# Changing an antibody Fv against a bacterial DUF4440 protein

The target was a bacterial DUF4440 domain-containing protein: MKELENYILSVNTCDEALIREVWSAQDICSMIFPKGEIEGLQAIIDSFYHGAMAQYEKRKLQQDAVKIQEFGDITIVRFYWTLYAIMRDSGEHIINKGRETQVYRSFPTGKKLIHVHYSRLP

Its binding site lay mostly on strands, facing an antibody Fv with this starting sequence: VH: QVQLVQSGAEVKKPGASVKVSCKASGYTFAEHALNWMRQAPGQGLEWMGWIWAILGEIKYADKFQGRVTFTLDTSISTAYMELSRLRSDDTAVYYCARDEFNENAFRYWGQGTLVTVSS VL: DVVMTQSPLSLPVTLGQPASISCRSSQSSKKKKSSNLLHWYLQKPGQSPQLLIYKASNRASGVPDRFSGSGSGTDFTLKISRVEAEDVGVYYCMQFMKKPSTFGQGTKLEIK

Modelled complex:
């Protein structure tokens, strides 16, 4: 799914133009993750991309076992993920694993991300 | 059982290069960074840098920048350290060690490779 | 670079007595979650280094409980409650709290 690949690239690069292309500009976007929840695209950019992800100097997010369900103009995507990363300050080699549910809305220009919920595996 | 097996001892002249191998087994090679250290006779441990296949990233200690090259052959789970323009003070035992992600401790070490640089 | 200073550099100890080795960093981690990325290694004569303690206080698998580690930030300590003959060797601390990673100078423990 190309939209999921673009989301992954948005995490790997933290490129704001790509982030704004991936997420819906027309919906109230939201994200739930282990430390809390965020509502609004600008808050997601500030807290998730420029906060949580920016603690790493390098990132490689990989998906696995992707399942896609379509319900009219709504698409639900579920997958396992692995994040390989290097901490900016310490240089620590990080591997984190989790599961994720994503919700997309269809527009004439393609599917846009409106909600992410992820958790960490132990 | 994780193992790191290094190539044998080498004797080199000043100005030459040496390439030490570190063959890994018992784990997913790409998922762990490999660190290189050396220890001159009677001296302490010195960190030379690391290579991490999964991210395609390398870090060299500043002292060795420009003289050391880390490479991988993932098809045979082997890492290489090449040191060029050898001097007599490069005489040392060279070690590879597996980095434990999320801990960054070196739990598994190779047996060491003595490199002697003499005229 | 972060300088790791070990004390003492030479540690003669009577069998059965306690020993203590200090490791002090010239800088602390800016992040609390990284403030304990300090590891201890023992290099026995003629051997590769072996991990004793990781993340300041956790014993590696197979390490006897007479070894313990403590500290965070800039000051770290390795303790041996009762020194045995097999404990002879050089002890190194290593920090991964701030790049580049660095070793202490080593502490040579020997039986007097």
């Amino acid at each position: 799914m190309k939209e999921l690949e673009n989301y992954i690239l948005s995490v790997n690069t933290c490129d704001e133009a790509l982030i704004r292309e991936v997420w819906s500009a027309q919906d109230i976007c939201s994200m739930i993750f282990p430390k809390g929840e965020i509502e609004g695209l600008q808050a997601i950019i500030d807290s998730f991309y420029h906060g949580a992800m920016a603690q790493y100097e390098k990132r490689k997010l990989q998906q696995d076992a992707v399942k896609i369900q379509e319900f009219g103009d709504i698409t639900i995507v579920r997958f396992y993920w692995t994040l390989y990363a290097i901490m900016r300050d310490s240089g620590e080699h990080i591997i984190n694993k989790g599961r994720e549910t994503q919700v997309y809305r269809s527009f004439p220009t393609g599917k846009k991300l409106i909600h992410v919920h992820y958790s960490r595996l132990p | 059982q994780v193992q790191l097996v290094q190539s044998g001892a080498e004797v080199k002249k000043p100005g030459a290069s040496v390439k030490v191998s570190c063959k890994a087994s018992g784990y997913t090679f790409a998922e762990h960074a490999l660190n290189w250290m050396r220890q001159a006779p009677g001296q302490g441990l010195e960190w030379m840098g690391w290579i991490w296949a999964i991210l395609g990233e390398i870090k060299y200690a500043d002292k060795f920048q420009g003289r050391v090259t880390f490479t991988l052959d993932t098809s045979i789970s082997t890492a290489y350290m090449e040191l060029s323009r050898l001097r007599s003070d490069d005489t040392a035992v060279y070690y590879c060690a597996r980095d434990e992600f999320n801990e960054n401790a070196f739990r598994y070490w190779g047996q060491g490779t003595l490199v002697t640089v003499s005229s | 670079d972060v300088v790791m200073t070990q004390s003492p550099l030479s540690l003669p100890v009577t069998l059965g007595q306690p020993a203590s080795i200090s490791c002090r960093s010239s800088q602390s981690s800016k992040k609390k979650k990284s403030s304990n990325l300090l590891h201890w290694y023992l290099q026995k004569p003629g051997q590769s280094p072996q991990l004793l303690i990781y993340k300041a206080s956790n014993r590696a698998s197979g390490v006897p409980d007479r070894f313990s580690g403590s500290g965070s930030g800039t000051d770290f300590t390795l303790k041996i409650s009762r020194v045995e003959a097999e404990d002879v060797g050089v002890y190194y601390c290593m920090q991964f709290m701030k790049k580049p990673s660095t070793f202490g100078q080593g502490t040579k423990l020997e039986i007097k």

Antibody residues carry HC (heavy chain) or LC (light chain), and all others are the target's. Numbering is sequential along each chain. Initially, CDR-H2 covered Y84, A85 and I86, CDR-H3 ran alongside E92, H93 and I95, and the LC also reached E92. All structures and binding effects described here came from computational prediction, not laboratory testing. Each variant was compared with the parent, the best design up to that point.

1. As a result of changing P to S at LC position 100, predicted affinity increased. Neither residue made steady contact, but LC K98 gained a backbone hydrogen bond with S90 while LC K99 lost its bond to R88. Removing the rigid proline may have let CDR-L3 settle differently. This variant became the parent.

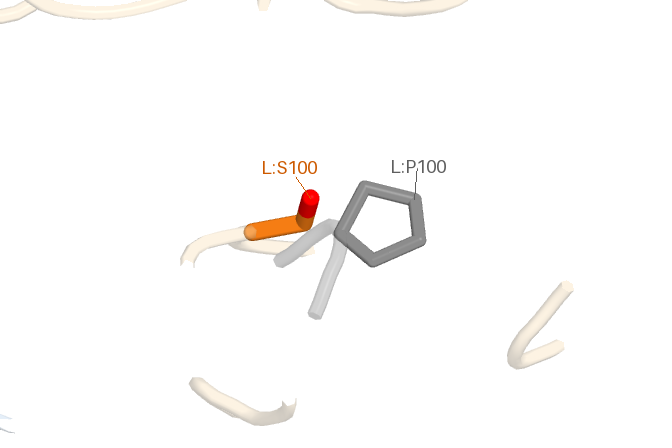
P to S at LC position 100, with the old side chain overlaid in gray, the new one orange, and no target residue (otherwise blue) near enough to draw. The close-ups each come from a single predicted structure, whose polar contacts are dashed; the text follows the consensus of the predictions, so the two can differ.

2. After L to G at HC position 55 and F to H at HC position 101, the antibody was predicted to hold the target far more loosely than the parent did. It could not be placed reliably. The leucine had covered K60 and Y84 through I86, and the phenylalanine I95, so lost hydrophobic packing was a plausible cause.

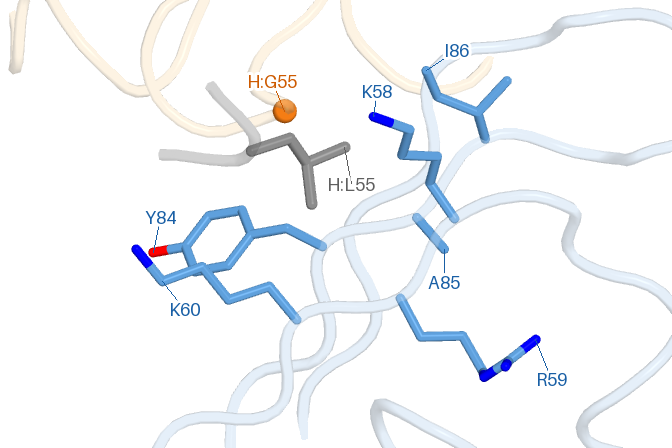
L to G at HC position 55, with target K60, Y84, A85 and I86.

3. With E to W at HC position 57 and S to Q at LC position 34 in place, computed binding fell sharply. Tryptophan still lay against K58 and I86 but could not keep glutamate's salt bridge to K58. The glutamine reached S90, and LC F96 lost contact with E92. The missing charge pair may have mattered, though neither change was tested alone.

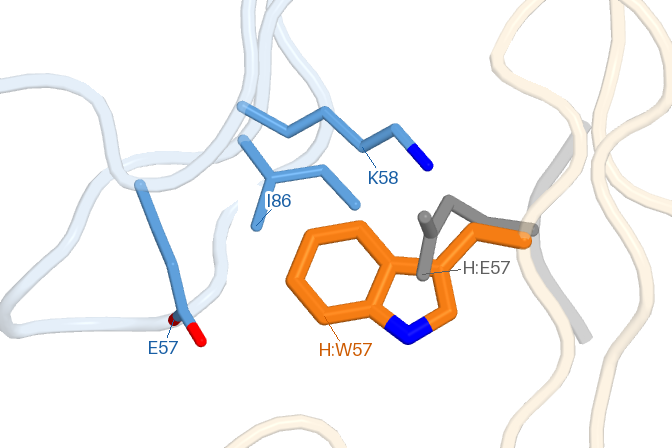
E to W at HC position 57, with target E57, K58 and I86.

4. The variant with L to Y at HC position 55 and K to R at LC position 99 lost much of the parent's predicted binding strength. No dependable structure emerged. Tyrosine may have crowded the leucine's place beside A85 and I86, or arginine may have disturbed the lysine's salt bridge to target E57.

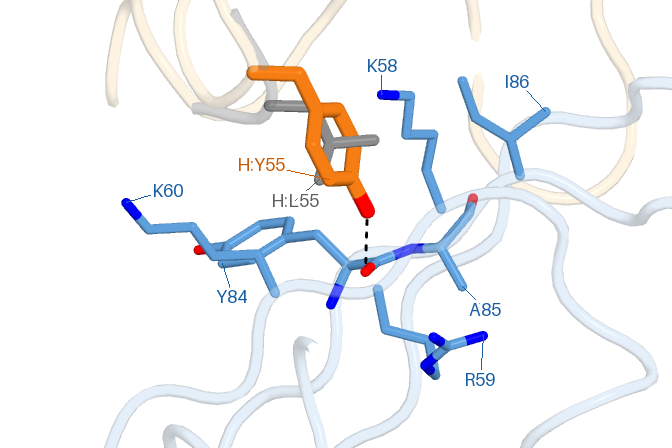
L to Y at HC position 55, with target K60, Y84, A85 and I86.

5. As a result of four HC changes, A to L at position 33, E to W at 57, F to L at 101 and N to Y at 102, predicted affinity decreased steeply. The complex was too uncertain to read contacts from. Three side chains grew and the acidic partner of K58 disappeared, but no single change could be blamed.

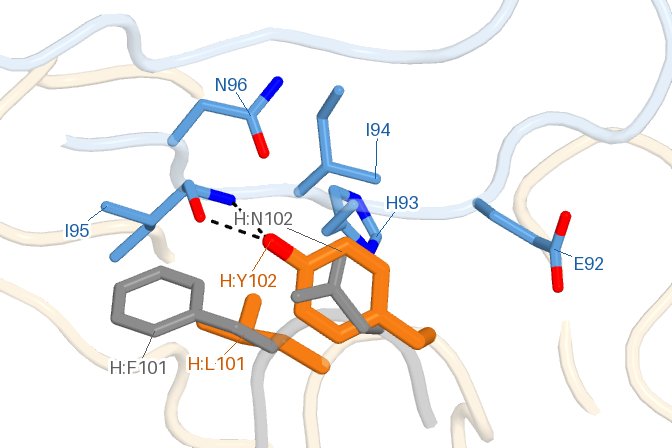
N to Y at HC position 102 and F to L at 101, with target E92 through N96.

6. After E to N at HC position 31, the modelled antibody held on about as tightly as the parent, which was retained. Both side chains rested against Y84 and hydrogen-bonded to it, suggesting that this contact needed no negative charge.

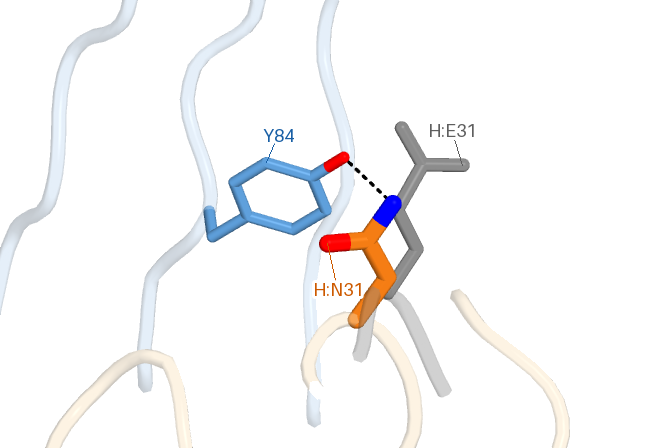
E to N at HC position 31, with target Y84.

7. With S to N at LC position 34 in place, predicted binding stayed level. Neither small polar residue engaged the target steadily, and the change was not kept.

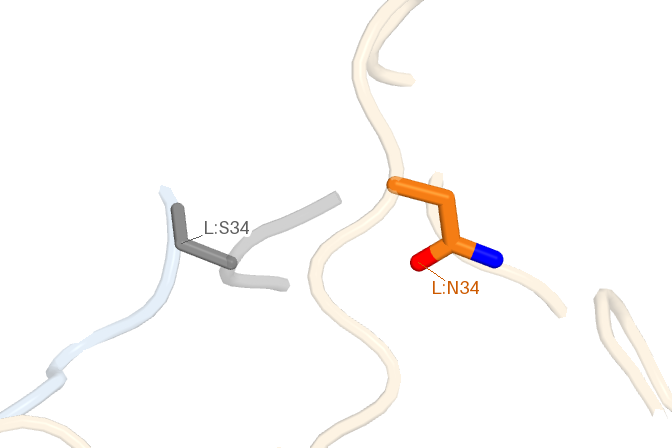
S to N at LC position 34, old overlaid on new, with no target residue near enough to draw.

8. The interaction made by the variant with K to N at LC position 31 kept roughly the parent's computed strength. Lysine had only grazed D89 and asparagine found no lasting partner, so there was probably little to lose. The parent stayed.

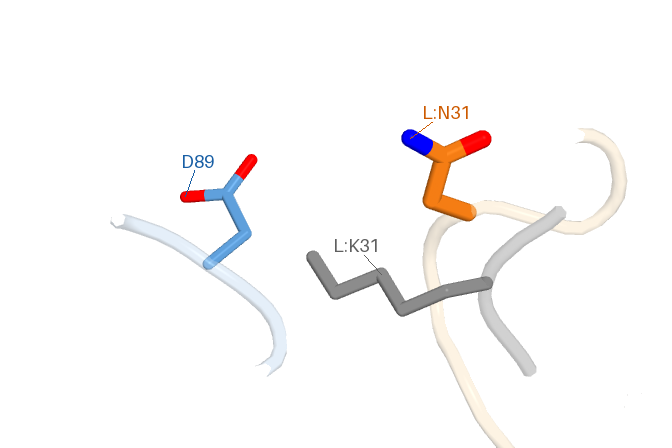
K to N at LC position 31, with target D89.

9. As a result of I to L at HC position 54 and N to Q at HC position 102, predicted affinity increased. Leucine stayed against Y84 and traded a backbone hydrogen bond to K60 for packing. Glutamine preserved the backbone pairing with H93, leaned on I94 and I95, and hydrogen-bonded to N96 and the I95 backbone. Either change could have supplied the gain, and both were carried forward.

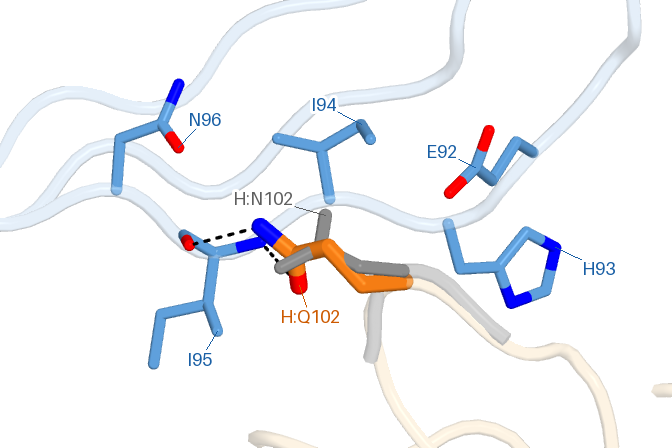
N to Q at HC position 102, with target E92 through N96.

10. After F to D at LC position 96, the antibody was expected to hold on far more loosely than the parent. The ring had rested on G91 and E92, whereas aspartate made no steady contact, and HC Q102 lost its backbone bond with H93. Replacing a broad nonpolar surface with a negative charge near acidic E92 probably cost more than a new salt bridge from LC K55 to E92 returned.

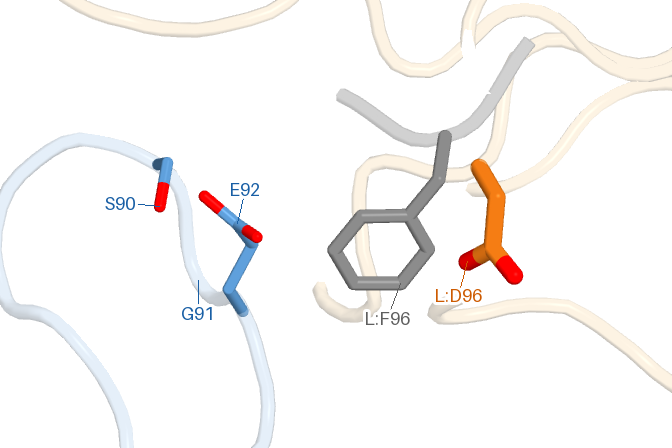
F to D at LC position 96, with target S90, G91 and E92.

11. With F to Q at HC position 101 in place, modelled binding fell sharply. Phenylalanine had spanned Y84, H93, I94 and I95, but glutamine touched only I95. This patch apparently preferred a hydrophobic side chain to a polar amide.

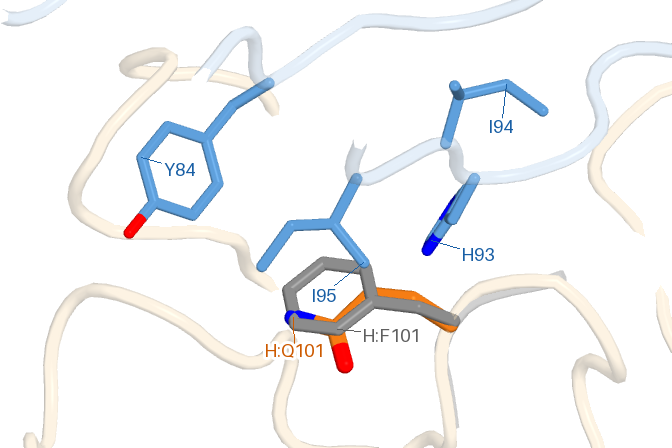
F to Q at HC position 101, with target Y84, H93, I94 and I95.

12. The variant combining E to D at HC positions 31 and 103, L to D at HC position 54 and L to V at LC position 37 made a far weaker predicted interaction than the parent. Its placement was unresolved. Putting a charge where leucine had met K60 and Y84 was one possible cause, and shortening the side chains that reached Y84 and E92 was another.

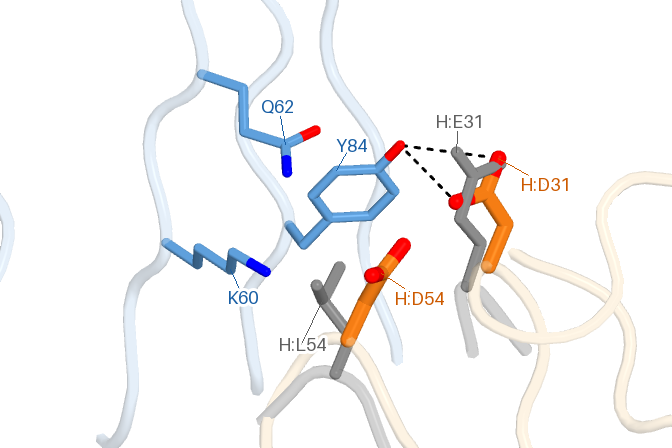
L to D at HC position 54 and E to D at 31, with target K60, Q62 and Y84.

13. Following D to T at HC position 99, predicted affinity held. Threonine sat against H93, which aspartate had only brushed, but the hydrogen bonds from HC N104 to H93 and HC Q102 to N96 disappeared. Gains and losses may have cancelled, and the parent remained.

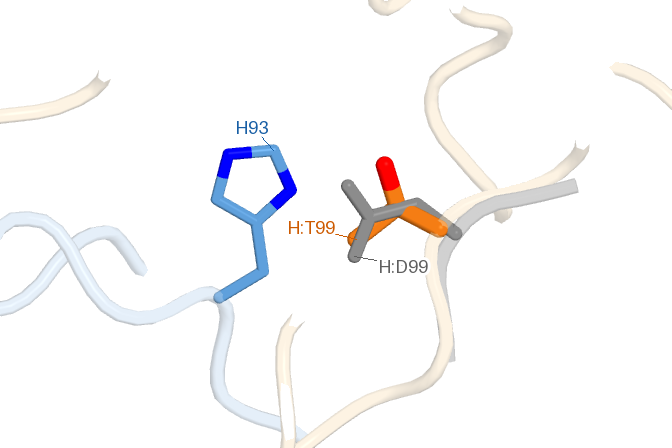
D to T at HC position 99, with target H93.

14. After four HC changes, E to N at position 31, D to L at 99, F to L at 101 and Q to N at 102, the modelled antibody held on more tightly than the parent. HC L99 packed against H93, HC L101 kept all the ring's partners, and HC N31 preserved the bond to Y84. HC N102 still bonded to the H93 and I95 backbones but no longer reached N96. Nonpolar cover for H93 may have helped, though its contribution was not isolated. This variant became the parent.

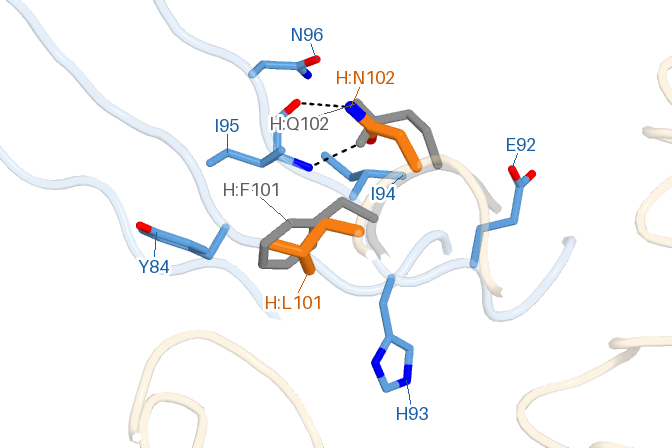
Q to N at HC position 102 and F to L at 101, with target Y84 and E92 through N96.

15. With A to S at HC position 33 and K to G at LC position 99 in place, computed binding stayed level. Serine added a hydrogen bond to H93, while glycine gave up lysine's salt bridge to target E57 and its packing against I86 and G91. Those contacts seemed dispensable in this setting. Neither change was kept.

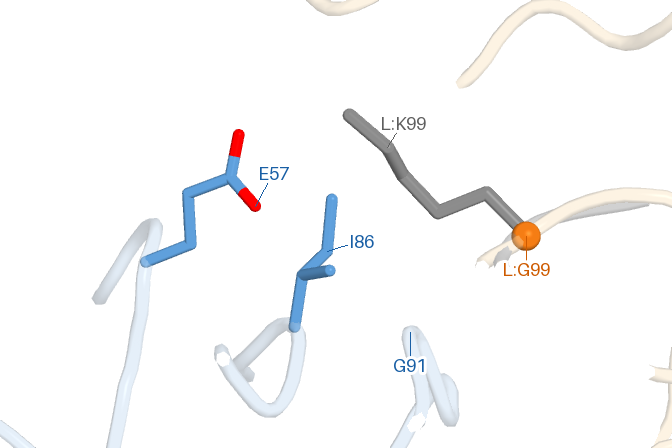
K to G at LC position 99, with target E57, I86 and G91.

16. The variant with A to S at HC position 33 and K to A at LC position 32 kept about the parent's predicted binding strength. Serine again bonded to H93, and LC position 32 had no steady contact before or after. The extra bond apparently added little, perhaps because it merely replaced bonds to water. The parent was unchanged.

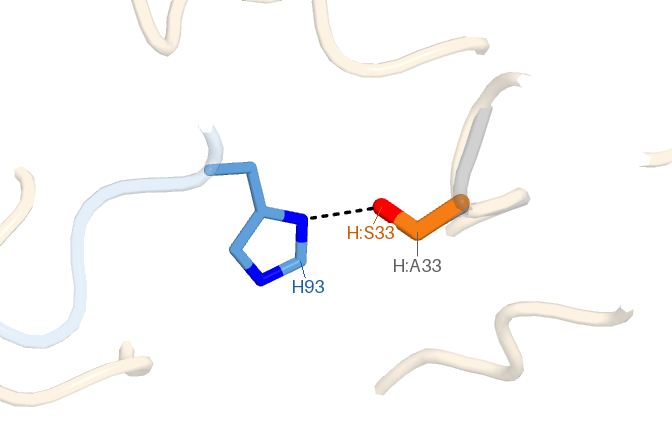
A to S at HC position 33, with target H93.

17. As a result of N to L at HC position 102 and L to N at LC position 37, predicted affinity decreased. HC L102 kept the backbone pairing with H93 and touched I94 and I95, but lost asparagine's hydrogen bond to the I95 backbone. LC N37 exchanged packing against E92 for a hydrogen bond. Either trade could have caused the decline.

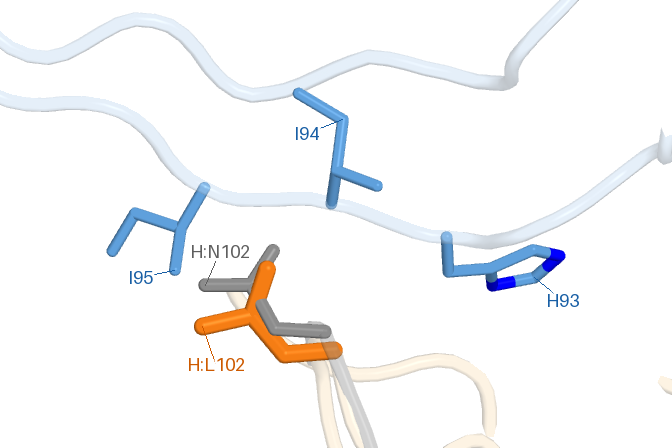
N to L at HC position 102, with target H93, I94 and I95.

The best design was variant 14, predicted to bind far better than the start. It carried HC N31, HC L54, HC L99, HC L101 and LC S100, with HC position 102 back at its original asparagine: VH: QVQLVQSGAEVKKPGASVKVSCKASGYTFANHALNWMRQAPGQGLEWMGWIWALLGEIKYADKFQGRVTFTLDTSISTAYMELSRLRSDDTAVYYCARLELNENAFRYWGQGTLVTVSS VL: DVVMTQSPLSLPVTLGQPASISCRSSQSSKKKKSSNLLHWYLQKPGQSPQLLIYKASNRASGVPDRFSGSGSGTDFTLKISRVEAEDVGVYYCMQFMKKSSTFGQGTKLEIK

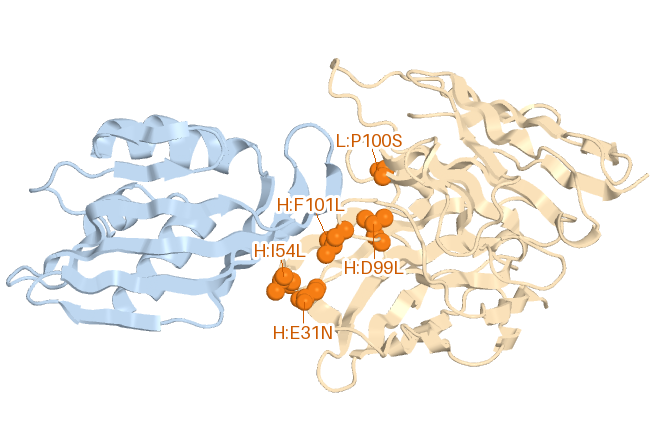
The final complex, with the target pale blue, the antibody pale orange and side chains that differ from the start as orange spheres.

The predictions favored hydrophobic cover over the target's strands: HC W50 and HC W52 against H93, and leucines at HC positions 54 and 55 across K60 and Y84 through I86. Single changes argued most clearly for keeping LC F96 against G91 and E92, and a nonpolar residue at HC position 101, where phenylalanine or leucine served. Around this core, the preferred designs had a hydrogen-bonding partner for Y84 at HC position 31, glutamate at HC position 57 facing K58, and an amide at HC position 102 beside the I95 backbone. Serine was favored over proline at LC position 100, and leucine fitted at HC position 99.

The clearest things to avoid were polar or charged replacements at HC position 101 and LC position 96. Combined changes also cast doubt on aspartate at HC position 54, glycine or tyrosine at HC position 55, and tryptophan at HC position 57. Changes at the loosely engaged LC positions 31, 32 and 34 offered no predicted gain.